# Designing a helical minibinder against peptidase M23

The target, peptidase M23 from Methylobacteriaceae (possibly a single domain): MESPAGSVRIARRFCAAALVLATQDAGAQAAPCPRRVPVEAPIARPFGIGLRPLSLTPVLHAGVVYVTRPGLTVRALGDGLVASCKAAGRRGSHLWITQRGGLRLRYGPLSTRLRPHAVVQAGAVLGTTLRTPLTLRGLRHGRWVDPLRAACGPVG

The starting binder, 91 residues long: MEEKVLEKLYELVEDNEDELGEESEYIEQFLMQMVIDAVAEYEEDRKKGISKEEALERVREDYFDSPELKGIIKKIADFLFEFMKEEAKKE

The site was a surface of strands and loops rich in arginine, with exposed hydrophobic residues including Val59, Leu60, Leu139 and Trp144. The binder laid its first two helices across it. All structures and binding effects described here were predicted by computation, and none was measured. Each design was built on the best one so far, called the current lead, and compared with it.

Design 1. Glu2Trp/Glu28Asp changed both helices. Binder Glu2 had formed a salt bridge with target Arg143, while Glu28 had paired with Arg137 and both packed and hydrogen-bonded against Trp144. After these replacements, predicted affinity was far lower. No reliable pose emerged. Tryptophan has no charge to offer Arg143, and the shorter aspartate may not have reached its partners, but either replacement could have been responsible.

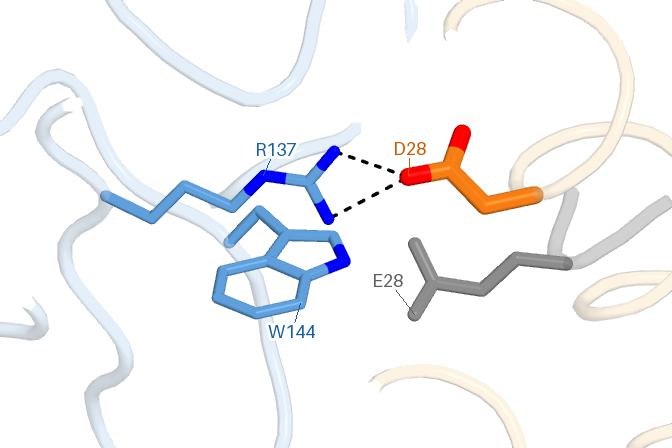
Glu28Asp beside target Arg137 and Trp144, with the old side chain in gray, the new one in orange and target residues in blue. Throughout, dashed lines are the polar contacts of just the one model drawn; the text counts only contacts that most of the models share.

Design 2. Tyr10Gln replaced a helix 1 ring that lay against target Leu139, Gly142 and Trp144 and hydrogen-bonded to the Gly142 backbone. What this did to modelled binding was weaken it severely. The binder could no longer be placed with confidence. Glutamine can hydrogen-bond, but it probably lacked the broad, flat surface needed to cover this hydrophobic patch.

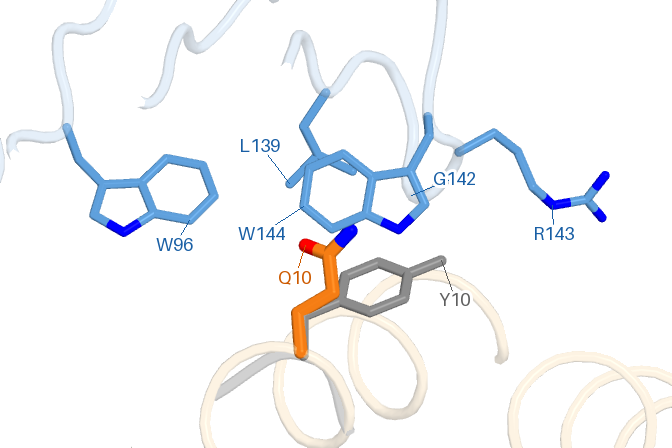
Tyr10Gln laid onto the earlier pose, near target Leu139, Gly142 and Trp144.

Design 3. Glu3Val/Glu68Pro altered a helix 1 residue resting on target His141 and Gly142, and a loop residue with no lasting target contact. Against the current lead, the pair was predicted to be better, and both were carried forward. Val3 touched the same two residues, while Pro68 stayed off the interface. Valine may have suited a spot that offered packing but no salt bridge, although this design alone could not separate the replacements.

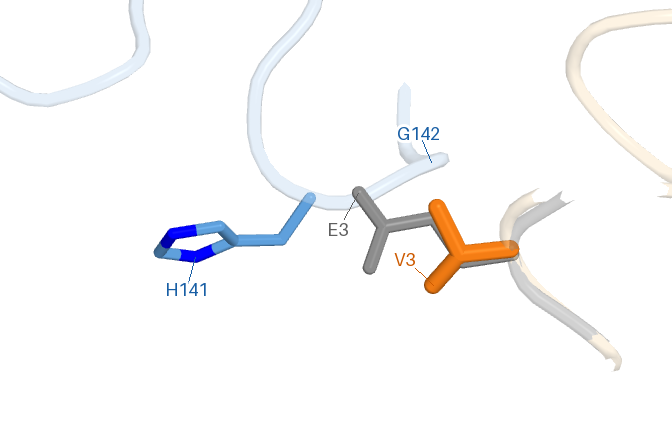
Glu3Val by target His141 and Gly142, with the old binder laid onto the new pose.

Design 4. Val3Ile added one carbon to the binder side chain lying on target His141 and Gly142. Afterward, predicted affinity was about the same, and valine stayed. The pose shifted, but isoleucine kept both partners, suggesting that the extra carbon found little more to cover.

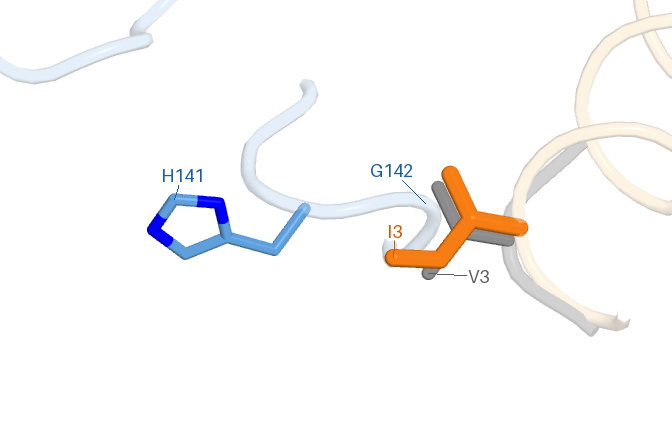
Val3Ile next to target His141 and Gly142.

Design 5. Glu7Tyr/Glu25Asn removed two binder charges. Glu7, in helix 1, had paired with target Arg104 and packed on Leu139; Glu25, in helix 2, had paired with Arg45 and hydrogen-bonded to the Ala62 backbone. The effect on computed binding was a large loss. In a shifted pose, Tyr7 lay against Arg104, Leu139 and Gly142 and hydrogen-bonded to the Gly142 backbone. Asn25 bonded to Arg137 and the Leu60 backbone, and binder Gln29 picked up contacts with Leu60. These neutral interactions apparently could not compensate for the two lost salt bridges.

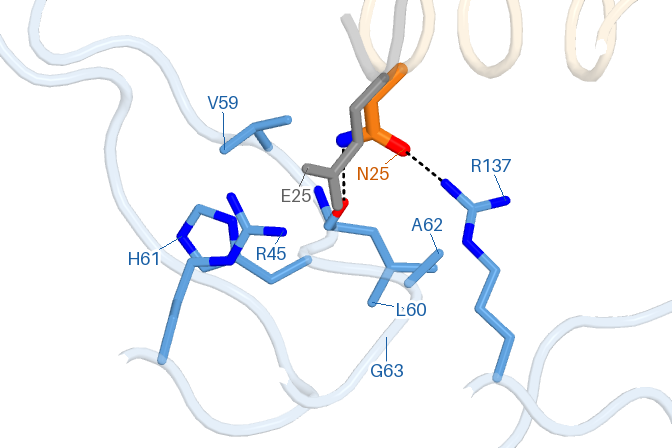
Glu25Asn among target Arg45, Leu60, Ala62 and Arg137.

Design 6. Glu7Ala, on its own, trimmed away the side chain that reached target Arg104 and Leu139. Compared with the current lead, it was predicted to be far worse. No dependable pose was found. Glutamate had probably done two jobs, pairing its charged tip with arginine and laying its carbon stem against leucine, and alanine was too short for either.

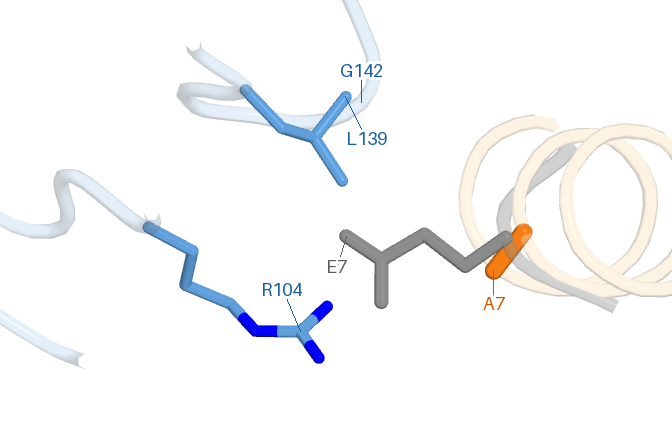
Glu7Ala near target Arg104, Leu139 and Gly142.

Design 7. Asp37Lys reversed the charge of a helix 2 residue that only grazed target Arg13. After the replacement, predicted affinity was higher, and this became the current lead. Lys37 made no persistent target contact, but the pose shifted and binder Gln29 settled against Leu60. The contacts did not clearly explain the gain, which may have been indirect.

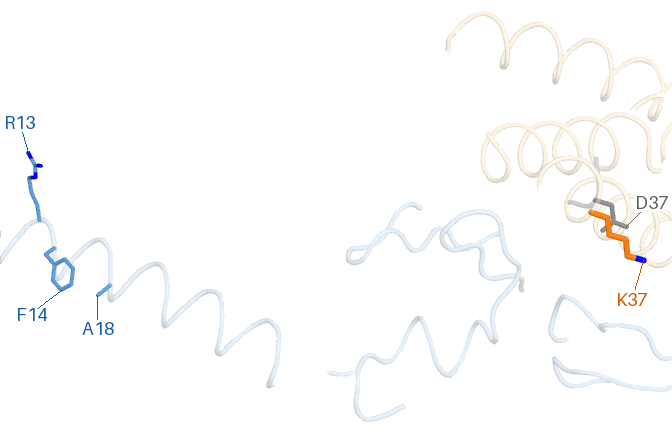
Asp37Lys with target Arg13, Phe14 and Ala18.

Design 8. Glu25Asn/Gln29Met changed positions one turn apart on helix 2. Glu25 had held target Arg45 and the Ala62 backbone, and Gln29 had rested on Leu60. What the pair did to modelled binding was reduce it sharply. Met29 spread across Phe14, Val59 and Leu60, while Asn25 made only a hydrogen bond to Arg137. Losing the Arg45 salt bridge was a plausible cause, though methionine's own effect remained unknown.

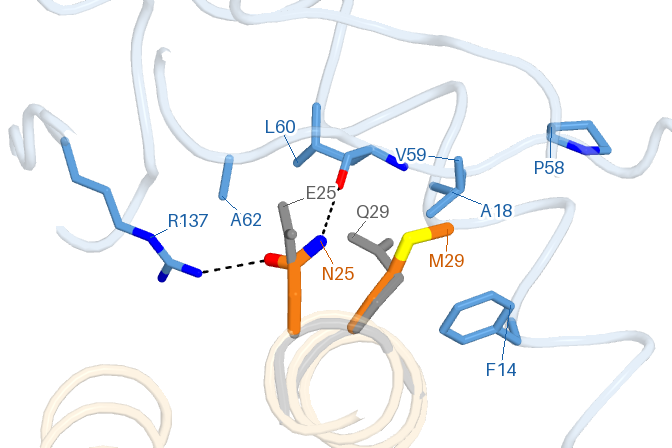
Glu25Asn/Gln29Met near target Phe14, Val59, Leu60 and Arg137, with the old binder laid onto the new pose.

Design 9. Val3Tyr/Glu25Phe put rings in place of the valine on target His141 and Gly142 and the glutamate bound to Arg45 and Ala62. Set against the current lead, the prediction was much worse. The complex had no trustworthy pose. Phenylalanine could make neither of glutamate's polar bonds, and tyrosine may also have crowded the target loop.

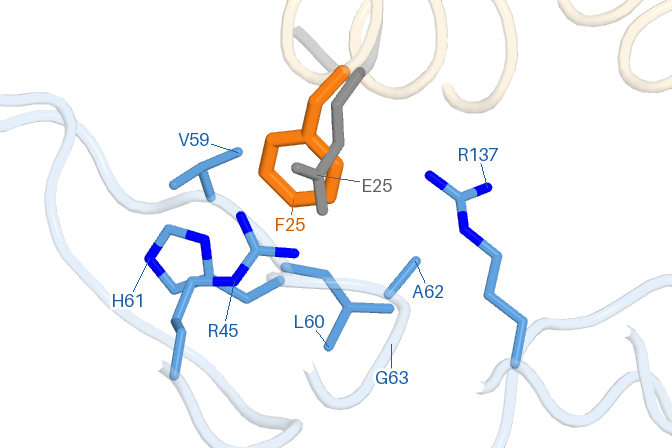
Glu25Phe near target Arg45, His61, Ala62 and Arg137.

Design 10. Pro68Glu restored the original residue in a binder loop that had no regular contact with the target. With it, predicted affinity was essentially unchanged, and the current lead stood. Glu68 likewise stayed off the interface. This suggested that Val3 had supplied the gain in design 3.

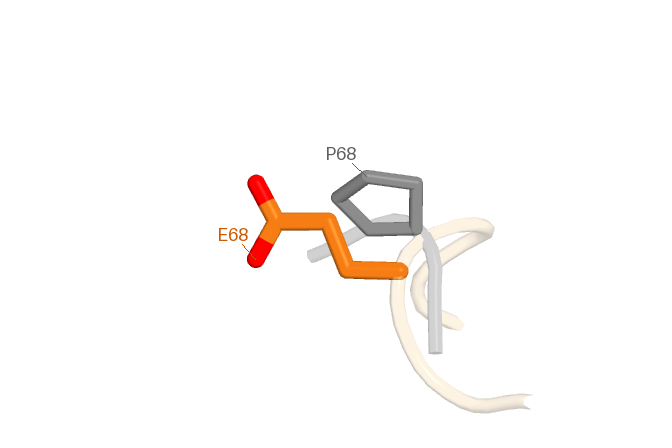
Pro68Glu, with no target residue close enough to be drawn.

Design 11. Glu25Ser changed only the binder residue that bound target Arg45 and the Ala62 backbone. Its effect on computed binding was a clear reduction. Serine lost both interactions and merely brushed Arg137. As a lone replacement, it gave the most direct evidence that this position benefited from glutamate's reach and charge.

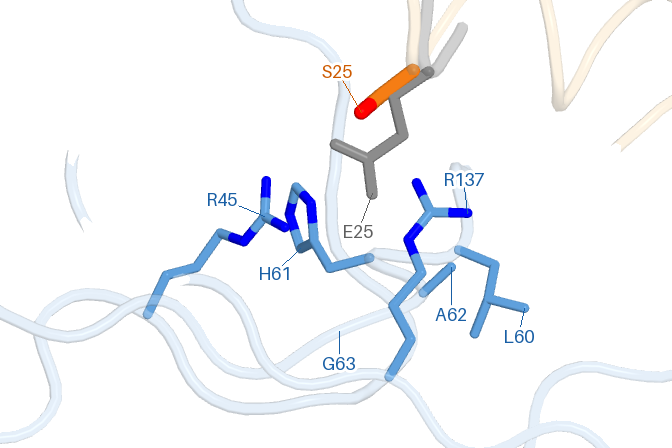
Glu25Ser near target Arg45, Ala62 and Arg137.

Design 12. Leu6Phe/Glu7Trp enlarged two helix 1 neighbors. Leu6 had lightly touched target Gly142 and Arg143, and Glu7 had engaged Arg104 and Leu139. Relative to the current lead, the pair was predicted to be far worse. No convincing pose remained. The missing Arg104 salt bridge fitted the earlier results at position 7, though the bulk of either ring could have contributed.

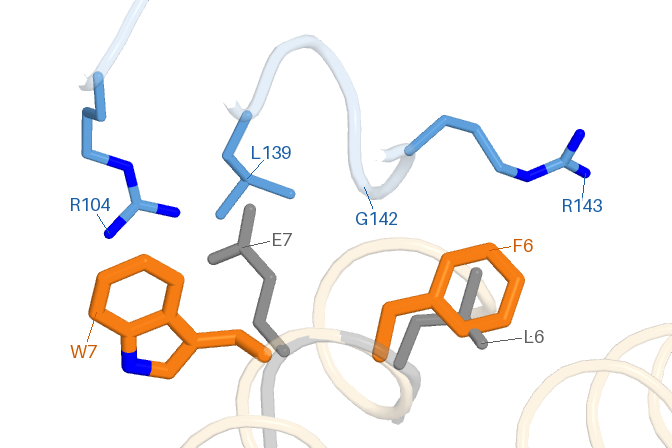
Leu6Phe/Glu7Trp laid onto the earlier pose, near target Arg104, Leu139, Gly142 and Arg143.

Design 13. Leu6Ile moved the branch point of the binder side chain that skimmed target Gly142 and Arg143. After this replacement, predicted affinity was far lower. Ile6 packed on Gly142, and Glu7 gained packing and a backbone hydrogen bond there, but binder Met32 lost contact with Trp144. Branching nearer the backbone may have disturbed how the helices sat together, although the contacts hardly explained so large a drop.

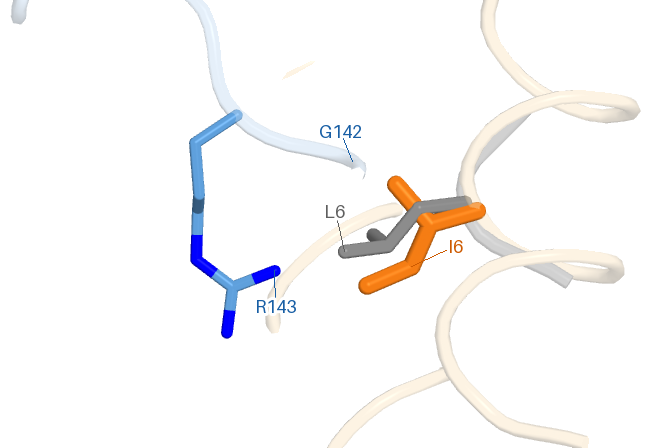
Leu6Ile beside target Gly142 and Arg143.

Design 14. Tyr10Leu/Glu14Leu replaced two well-connected helix 1 residues. Tyr10 had covered target Leu139, Gly142 and Trp144. Glu14 had packed on Lys86, His94 and Trp96, paired with Lys86 and Arg106, and hydrogen-bonded to Trp96. What the leucines did to modelled binding was weaken it greatly. The binder had no well-defined placement. Leucine could reproduce neither the ring and hydroxyl nor the charged network, and either loss might have sufficed.

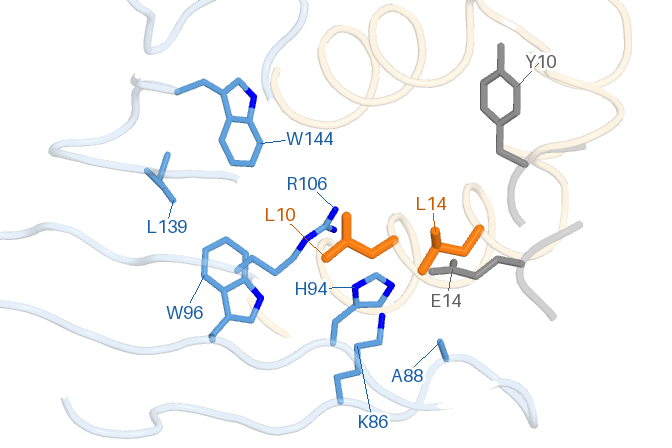
Tyr10Leu/Glu14Leu among target Lys86, His94, Trp96, Arg106, Leu139 and Trp144.

Design 15. Gln29Tyr/Pro68Glu changed the helix 2 residue resting on target Leu60 and the loop residue away from the interface. Against the current lead, the prediction was better, and both were kept. Tyr29 stretched across Pro58, Val59 and Leu60, and binder Glu25 gained a hydrogen bond to His61. Glu68 still had no steady partner. Since Pro68Glu alone had made little difference, the likely cause was the ring covering more of this hydrophobic strand.

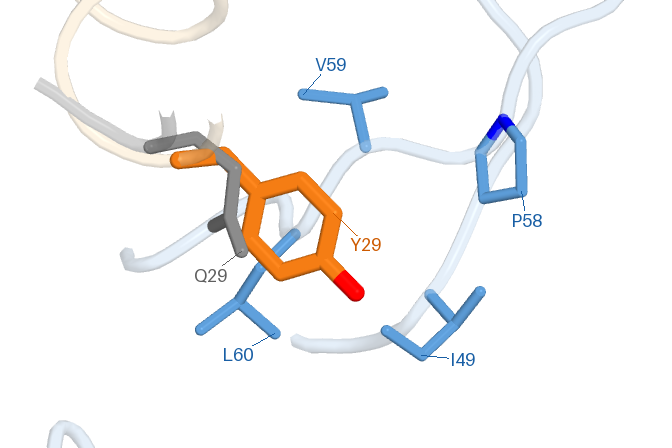
Gln29Tyr alongside target Ile49, Pro58, Val59 and Leu60.

Design 15 was the best overall, differing from the start by Glu3Val/Gln29Tyr/Asp37Lys. It was predicted to bind far better than the starting binder, with a confidently modelled interface.

Its sequence: MEVKVLEKLYELVEDNEDELGEESEYIEYFLMQMVIKAVAEYEEDRKKGISKEEALERVREDYFDSPELKGIIKKIADFLFEFMKEEAKKE

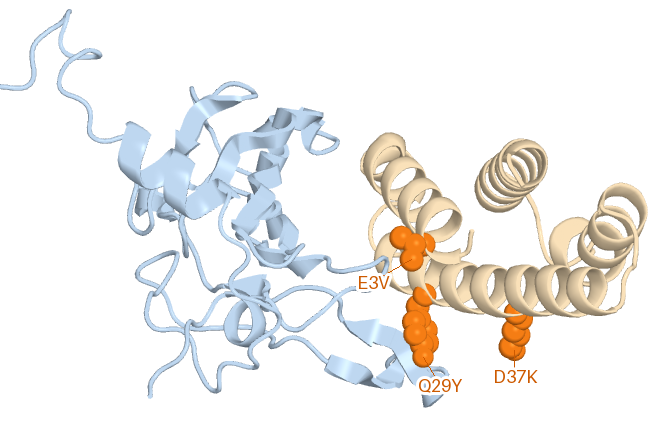
The final complex, with the target in pale blue, the binder in pale orange and the side chains that differ from the start as orange spheres.

For this target, the predictions favored long acidic side chains facing its positive charges, above all binder Glu7 at Arg104 and Glu25 at Arg45. Glu2 at Arg143, Glu14 at Lys86 and Arg106, and Glu28 at Arg137 also formed salt bridges, but were only replaced alongside other residues. Among these charges, the predictions favored tyrosine at binder position 10 over target Leu139 and Trp144, tyrosine at 29 over Pro58 to Leu60, and valine or isoleucine at 3 against His141 and Gly142. Leucine was preferred at 6 and lysine at 37, for less clear reasons, while 68 accepted glutamate or proline. The changes to avoid were removing the ring at 10, reshaping Leu6, and trading a salt-bridging glutamate for a neutral side chain, even one that made new contacts.